This walk-through follows a 69-residue minibinder, a small three-helix protein, and a target from the bacterium Bhargavaea: a GrpB domain of the UPF0157 family, annotated as a predicted nucleotidyltransferase. The sequence shown may be one domain of a longer protein. No binding was measured; the structures and the effects described are all the output of a structure prediction model.

Target sequence: MRNLEMVAYRREWATEFKETARKLKKILGENLTDIHHIGSTSIPGMAAKPVIDILVEVRDIGELETFNHQMELEGFVARGEHGVPGRRYFVRAEGNVHTHHVHMFANGSDQVKRHLAFRDYLRKHPVEAERYRSLKMRIAEEGVKDVKLYQERKAPLIRELQESAEKWMEARNAKTP
Starting design: MEPLSPRDRRDLARLADEFERTYGPQNRALFRAELAEELRRSARSGGRRRSSREVFDRVSALLFILFDF

Predicted complex (target, then binder):
Amino acid sequence: MRNLEMVAYRREWATEFKETARKLKKILGENLTDIHHIGSTSIPGMAAKPVIDILVEVRDIGELETFNHQMELEGFVARGEHGVPGRRYFVRAEGNVHTHHVHMFANGSDQVKRHLAFRDYLRKHPVEAERYRSLKMRIAEEGVKDVKLYQERKAPLIRELQESAEKWMEARNAKTP
Amino acid sequence: MEPLSPRDRRDLARLADEFERTYGPQNRALFRAELAEELRRSARSGGRRRSSREVFDRVSALLFILFDF
Repeated sequence: MRNLEMVAYRREWATEFKETARKLKKILGENLTDIHHIGSTSIPGMAAKPVIDILVEVRDIGELETFNHQMELEGFVARGEHGVPGRRYFVRAEGNVHTHHVHMFANGSDQVKRHLAFRDYLRKHPVEAERYRSLKMRIAEEGVKDVKLYQERKAPLIRELQESAEKWMEARNAKTP
Repeated sequence: MEPLSPRDRRDLARLADEFERTYGPQNRALFRAELAEELRRSARSGGRRRSSREVFDRVSALLFILFDF
């Protein structure tokens, strides 16, 4: 079980995402319809585990295994669904240290929509993002090292923020005829 | 702390079992706790009731967000 590792936000994470996105676009070609920087490294100012999370939307999820060799040439090891139905999951590591997680889904899936709404909400609401950053740091300062306990301690605030993100997105959509 | 209706208790059990089949046993307890809270919040609001499918997907997405963020 890996211990909780948290570092301050690094501007280089956006550059690392862009470089990786360029490689993934070349590999997947027309099958890639959208690509997104997600997870805590995608929120300016957010403390995070230093793993770049990437969400890819594809035209045909059923064809993704045909790209596994090309992905591996760039260091991305396929893990299949890895406990999330409809996902194709890839890990890139340097030695034993994960550096990138790639999550591929069919274009327009519900998981993608909800994940992006949450990310976008935090990006646009720095006070709420700071509430979350402060919670994570407080849990770490209390000496919590168990990942399951950490997730349990975060859940009430994440639930609140998810609800706020959904209401915020609904309000934005209502203003666009 | 709020009691769930008999319907919501049945939904909780069924959906927690479905989550375990989908994601394995490691996060069942967390999913069940968050699902129970979601059902209580829905009952308190008095608004349009979410379907079992919508509730499952919403709580599953919450866990995926928890793991990523």

In the starting design, helix 3 of the binder lay along the target and supplied most of the contacts. At its end, the binder's Phe69 sat among the target's Gly39, Ser40, Ile43, His115, Phe118, Arg119 and Tyr132, while its backbone hydrogen-bonded to Ser40, Tyr132 and Lys136. One turn back, Leu66 and Leu62 lay against the target's Ile158, and Phe64 met His103, Phe105 and His115. Charged residues worked around this greasy strip: the binder's Arg58 formed salt bridges with the target's Glu163 and Glu166, and Glu34 on helix 2 formed one with Arg159. On helix 1, Thr22 and Tyr23 rested on the target's Pro85. This was the first parent sequence.

The first design carried three replacements: valine in place of Leu30, lysine in place of Glu54 and valine in place of Leu66. Leu30, on helix 2, had only grazed the target's Gln151 and Glu152, and Glu54 had no steady contact. Leu66, on helix 3, lay on Lys154, Ala155 and Ile158. In comparison to the parent sequence, the binder carrying all three showed a large predicted loss of affinity for the target, and the parent was kept. The model did not settle on a placement for this binder, so there were no new contacts to read and no way to divide the blame.

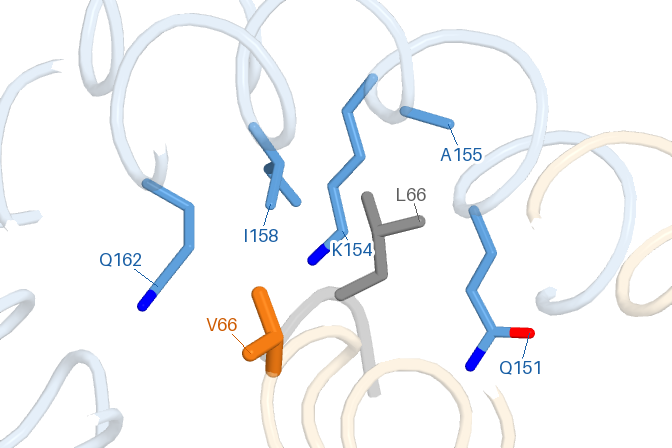
Valine in place of the binder's Leu66, near the target's Gln151, Lys154, Ala155, Ile158 and Gln162; the old side chain is gray, the new one orange and the target's residues blue. Each close-up shows one of several predicted models, with close polar atoms joined by dashes; the discussion ignores those that don't recur across predictions.

The next design put tryptophan in place of Arg41, tyrosine in place of Arg58 and valine in place of Phe64. Arg41 had made slight contact with the target's Arg159 and Glu163; Arg58 held its two glutamates, and Phe64 its two histidines and Phe105. In this triple variant, the binder's predicted hold on the target was weaker, and the parent stayed. Tyr58 now lay against Arg114 and Glu166, without a salt bridge, and Val64 touched Val84, Gln111 and His115. Lost charge pairing at 58 and a smaller side chain at 64 may both have contributed, but the design does not separate them.

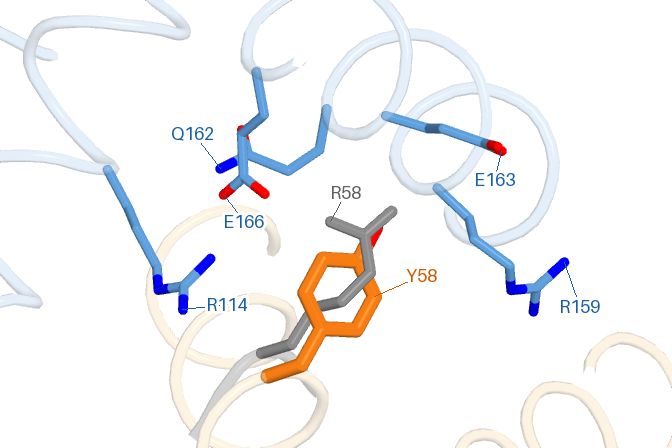
Tyrosine in place of the binder's Arg58, with the target's Arg114, Arg159, Gln162, Glu163 and Glu166.

Asparagine in place of Arg58 then tested that position alone. Besides its salt bridges with Glu163 and Glu166, Arg58 sat close to the target's Arg114, a like charge, and its backbone hydrogen-bonded to Gln162. The predicted affinity conferred by asparagine equaled that of the parent sequence, which was retained. Asn58 hydrogen-bonded to Arg114 instead. A plausible reading is that relief from the arginine-arginine repulsion offset the missing salt bridges.

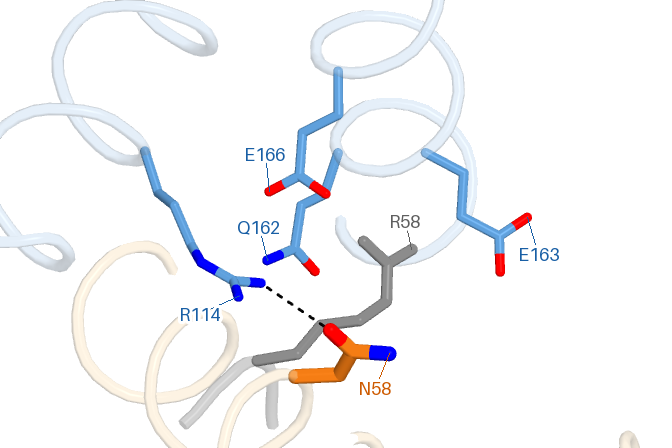
Asparagine in place of the binder's Arg58, with the target's Arg114, Gln162, Glu163 and Glu166.

Another design combined aspartate in place of Glu37, tyrosine in place of Asp68 and leucine in place of Phe69. Glu37, on helix 2, lay against the target's Arg159. Asp68 hydrogen-bonded to His115 despite sitting near the like-charged Asp53, and Phe69 filled its pocket at the end of the chain. In comparison to the parent sequence, which was kept, the binder carrying these replacements showed a large predicted loss of affinity. The model again gave no trustworthy placement, so the contacts could not explain the result.

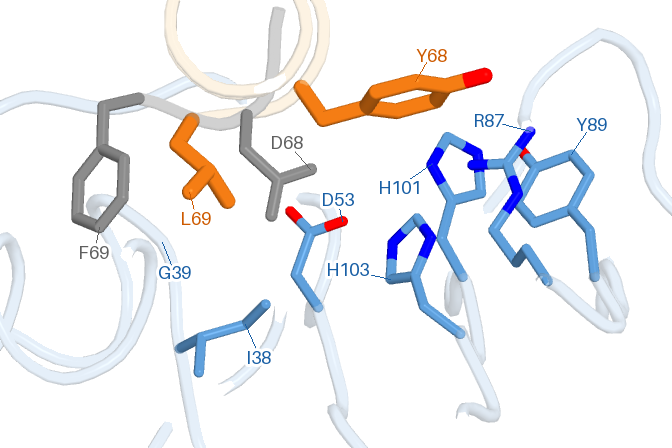
Leucine in place of the binder's Phe69 and tyrosine in place of its Asp68, with the target's Ile38, Gly39, Asp53, Arg87, Tyr89, His101 and His103.

Leucine in place of Phe69 was next made by itself, in the pocket lined by the target's Ile43, His115, Phe118, Arg119 and Tyr132. In the leucine variant, the binder's predicted hold on the target was much weaker, and the parent remained. Leu69 kept only Gly39 and Phe118 as packing partners, with backbone hydrogen bonds to Tyr132 and Lys154. Leucine is greasy too, so the likely shortfall was the size and flat aromatic face of the lost ring.

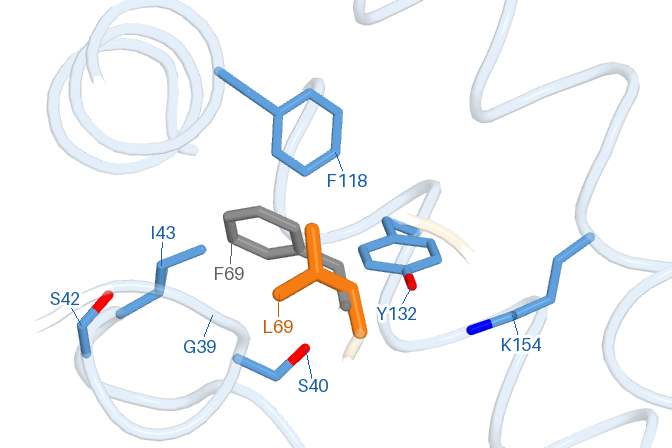
Leucine in place of the binder's Phe69, with the target's Gly39, Ser40, Ser42, Ile43, Phe118, Tyr132 and Lys154.

The following design had isoleucine in place of Leu66, the helix 3 residue resting on the target's Lys154, Ala155 and Ile158. The predicted affinity conferred by this replacement exceeded that of the parent sequence, so Ile66 was carried forward. It kept Ala155 and Ile158, exchanged packing on Lys154 for packing on Gln151, and preserved the backbone hydrogen bond to Lys154. Leucine and isoleucine are equally greasy and similar in size, so the difference probably lay in shape, with branching closer to the backbone suiting this surface.

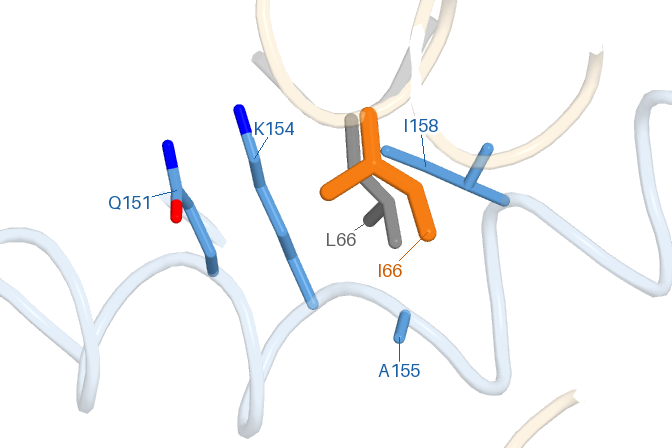
Isoleucine in place of the binder's Leu66, with the target's Gln151, Lys154, Ala155 and Ile158.

Arginine in place of Glu37 came next, at the helix 2 position resting on the target's Arg159. In comparison to the parent sequence, the binder carrying this replacement showed a predicted loss of affinity, and Glu37 was kept. Arg37 still lay against Arg159, but now as a like charge. Repulsion where there had been opposite charges is the simplest explanation, even though Asp68 gained contacts with the target's Ile38, Gly39 and Asp53.

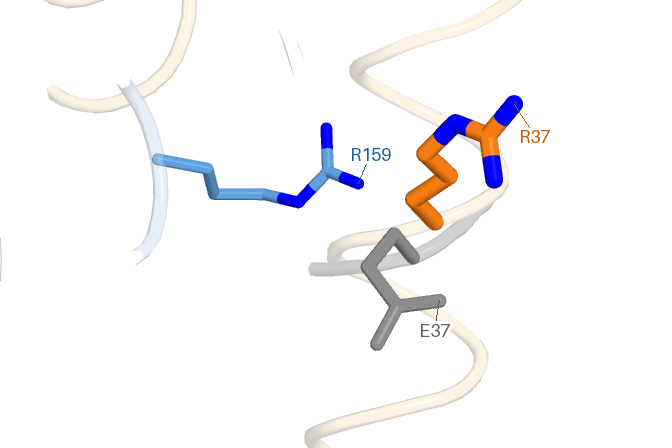
Arginine in place of the binder's Glu37, with the target's Arg159.

A triple design placed valine at Leu30, isoleucine at Ala61 and glutamate at Asp68. Leu30 grazed the target's Glu152, Ala61 lay on Arg114, and Asp68 hydrogen-bonded to His115. In this variant, the binder's predicted hold on the target was weaker, and none of the three was kept. Val30 had no steady contact, whereas Ile61 reached Asp110, Gln111 and Arg114. Glu68 stayed near Asp53, touched His103 and lost the hydrogen bond to His115. That loss may have mattered, but the three effects remain tangled.

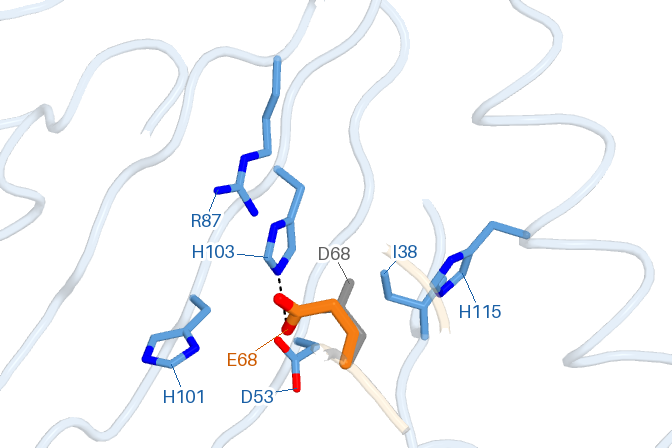
Glutamate in place of the binder's Asp68, with the target's Ile38, Asp53, Arg87, His101, His103 and His115.

Serine in place of Ala61 changed just the small helix 3 residue against the target's Arg114. The predicted affinity conferred by serine equaled that of the parent sequence, which kept its alanine. Ser61 made only light contact with Gln111 and Arg114. Alanine had offered little surface to begin with, which probably explains why so little changed.

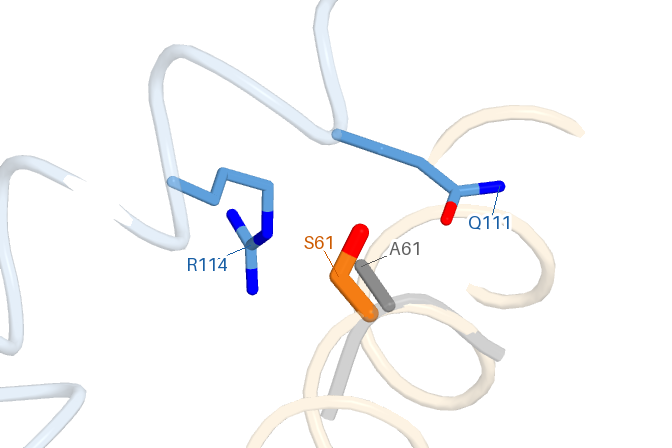
Serine in place of the binder's Ala61, with the target's Gln111 and Arg114.

Three replacements then arrived together: alanine for Thr22, glutamate for Gln26 and glycine for Ala61. Thr22 had grazed the target's Pro85, the backbone of Gln26 had hydrogen-bonded to Lys148, and Ala61 had lain on Arg114. In comparison to the parent sequence, the binder carrying them showed a predicted gain in affinity for the target, and all three were carried forward. Ala22 and Gly61 touched little or nothing, while Glu26 kept its backbone bond and also lay against Lys148. Nearby, Tyr23 now hydrogen-bonded to Glu81 and Asn27 to Lys148. A negative charge beside Lys148 could plausibly help, but no variant isolated it.

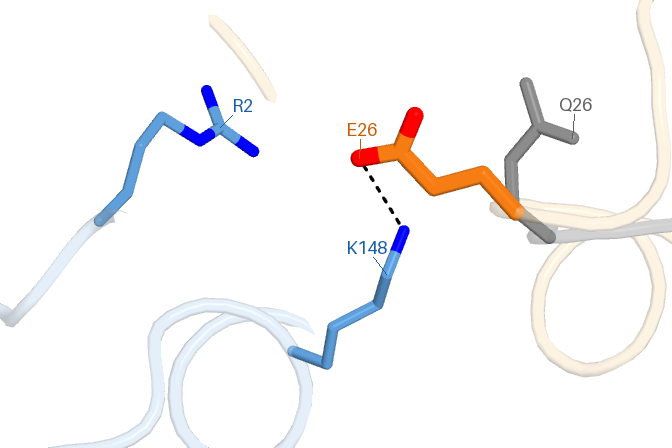
Glutamate in place of the binder's Gln26, with the target's Arg2 and Lys148.

Glutamine in place of Phe69 returned to the end of the chain, where the ring was still surrounded by the target's Ile43, His115, Phe118 and Tyr132. In the glutamine variant, the binder's predicted hold on the target was much weaker, and Phe69 was retained. Gln69 did hydrogen-bond to Ser40 and touched Gly39, Phe118 and Tyr132, but it no longer packed on Ile43, His115 or Arg119. A polar side chain was probably a poor substitute for a ring in so greasy a pocket.

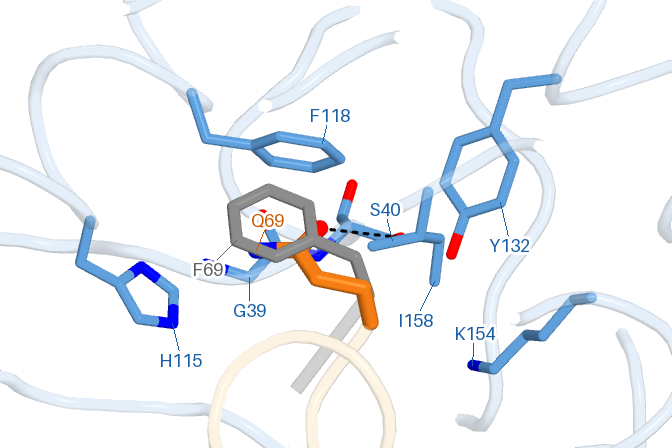
Glutamine in place of the binder's Phe69, with the target's Gly39, Ser40, His115, Phe118, Tyr132, Lys154 and Ile158.

The next design had histidine in place of Leu30, tryptophan in place of Phe56 and histidine in place of Gly61. Leu30 lay on the target's Glu152, Phe56 on Pro85, and Gly61 barely met Gln111. The predicted affinity conferred by this trio trailed far behind that of the parent sequence, which was kept. His61 nevertheless gained contacts with Arg114, His115 and Gln162, and Trp56 still lay on Pro85. Meanwhile Tyr23 lost its hydrogen bond to Glu81 and its packing on Gly83 and Pro85. The bulkier side chains may have disturbed helix 1, though which one is unknown.

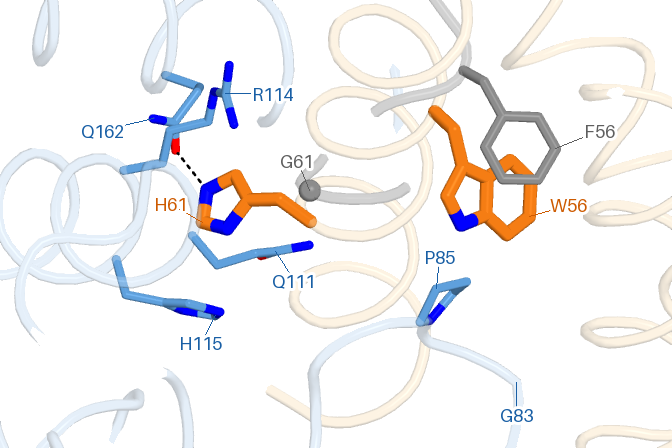
Histidine in place of the binder's Gly61 and tryptophan in place of its Phe56, with the target's Gly83, Pro85, Gln111, Arg114, His115 and Gln162.

Leucine in place of Ile66 reversed an earlier replacement in the newer background. Ile66 was resting on the target's Gln151, Ala155 and Ile158. In comparison to the parent sequence, the binder carrying leucine showed a predicted loss of affinity, so isoleucine stayed. Leu66 packed on Lys154 rather than Gln151, and neighboring Leu62 and Ile65 each lost a contact. The result fits the earlier inference that side-chain shape matters here.

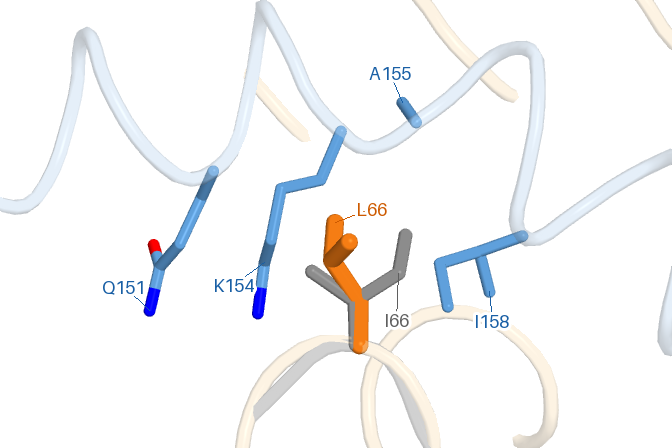
Leucine in place of the binder's Ile66, with the target's Gln151, Lys154, Ala155 and Ile158.

A further design replaced Glu34 with lysine, Leu62 with glycine and Ile65 with alanine. Glu34 held the target's Arg159 in a salt bridge; Leu62 lay on Ile158, Arg159 and Gln162; Ile65 met His115, Phe118, Ile158 and Gln162. In this variant, the binder's predicted hold on the target was much weaker, and the parent was kept. No dependable placement emerged. Putting a positive charge near Arg159 and trimming two greasy side chains would each be expected to hurt, but their shares are unknown.

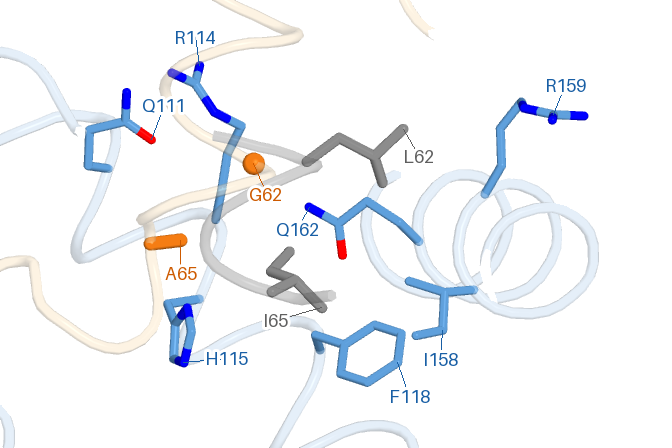
Alanine in place of the binder's Ile65 and glycine in place of its Leu62, laid onto the earlier design's pose, with the target's Gln111, Arg114, His115, Phe118, Ile158, Arg159 and Gln162.

Three aromatic residues on helix 3 changed next: tyrosine replaced Phe56, tryptophan replaced Phe64 and leucine replaced Phe67. Phe56 lay on the target's Pro85, Phe64 on Val84, His103, Phe105 and His115, and Phe67 on Gln151. The predicted affinity conferred by the trio equaled that of the parent sequence, which was not altered. Tyr56 and Leu67 kept their partners. Trp64 added Ile38, Leu55 and a hydrogen bond to His103, but contacts elsewhere were lost, including Tyr23 and Ser60 on Pro85. Gains and losses may have canceled.

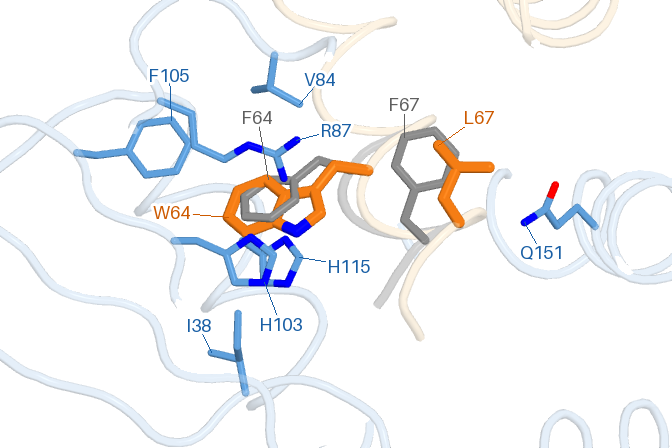
Tryptophan in place of the binder's Phe64 and leucine in place of its Phe67, with the target's Ile38, Val84, Arg87, His103, Phe105, His115 and Gln151.

Another trio placed leucine at Asp57, histidine at Gly61 and tyrosine at Phe64. Asp57's backbone hydrogen-bonded to the target's Gln111, Gly61 barely touched that residue, and Phe64 kept its four partners. In comparison to the parent sequence, the binder carrying these replacements showed a predicted loss of affinity, and the parent stayed. Leu57 gained Pro85, and His61 gained Arg114, His115, Phe118 and Gln162. Tyr64, however, kept only His103 and His115, and helix 1 lost the bond from Tyr23 to Glu81. Those losses may have outweighed the gains; no single replacement can be blamed.

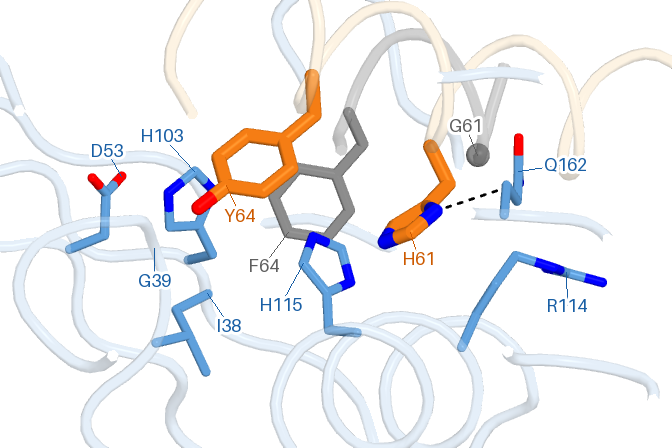
Tyrosine in place of the binder's Phe64 and histidine in place of its Gly61, with the target's Ile38, Gly39, Asp53, His103, Arg114, His115 and Gln162.

Methionine in place of Phe64 acted alone on the side chain facing the target's Val84, His103, Phe105 and His115. In the methionine variant, the binder's predicted hold on the target was stronger, and Met64 was carried forward. It touched the same four residues. Phe19 gained Gly83, while Ser60 and Leu62 each lost a contact. These changes do not clearly explain the gain; methionine's flexibility may have suited the site, but that is only a guess.

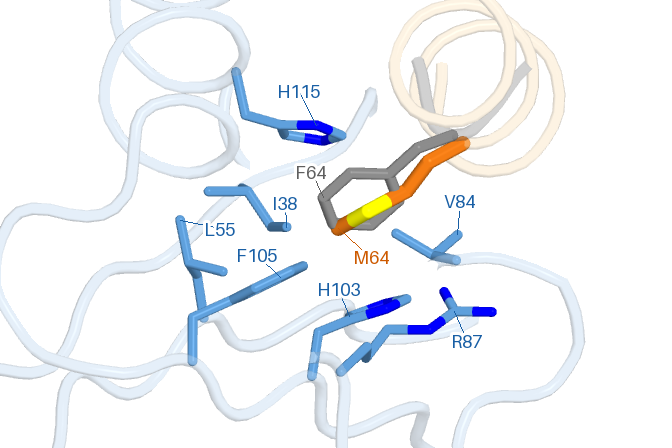
Methionine in place of the binder's Phe64, with the target's Ile38, Leu55, Val84, Arg87, His103, Phe105 and His115.

This last parent sequence was the best overall, with a predicted affinity far above that of the starting design. It carried Ala22, Glu26, Gly61, Met64 and Ile66, and its modelled interface included a salt bridge from Glu26 to the target's Arg2.

Final design: MEPLSPRDRRDLARLADEFERAYGPENRALFRAELAEELRRSARSGGRRRSSREVFDRVSGLLMIIFDF

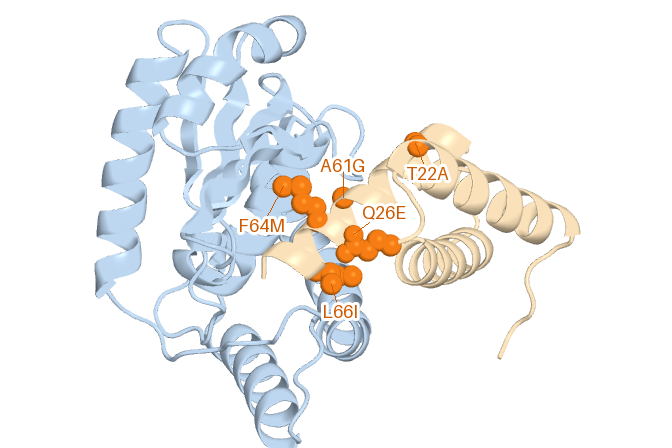
The whole final complex, with the target in pale blue, the binder in pale orange and the side chains that differ from the starting design as orange spheres.

Taken together, the predictions favor a binder that presents a greasy face along helix 3 and ends in an aromatic ring. Position 69 was the most clearly tested: its pocket, lined by the target's Ile43, His115, Phe118 and Tyr132, favored phenylalanine, and both leucine and glutamine alone were predicted to cost a great deal. Position 66, against Ala155 and Ile158, favored isoleucine over leucine in both directions; valine was tried only in company. Position 64 needs a side chain that reaches Val84, His103, Phe105 and His115. Methionine alone improved on phenylalanine, while valine and tyrosine appeared only in weaker combinations and tryptophan in a neutral one. Leu62 and Ile65 are best kept greasy, though the evidence comes from one combined design.

Charge matters around Arg159. Glutamate at 37 was favored over arginine, and Glu34 is sensibly kept for its salt bridge, although its replacement was never isolated. Arg58 looked less critical, since asparagine alone matched it in the starting background. At 61, serine matched alanine and glycine belonged to a successful trio; larger isoleucine and histidine appeared only in losing combinations, so small is the cautious choice. Asp68 is also best left alone, as both of its replacements came in weaker groups. Glutamate at 26 looks promising near Lys148 and Arg2, but its own contribution remains unknown. The things to avoid are a missing ring at 69, positive charge facing Arg159, and the assumption that more contacts mean tighter binding: several designs gained contacts and were still predicted to bind less well.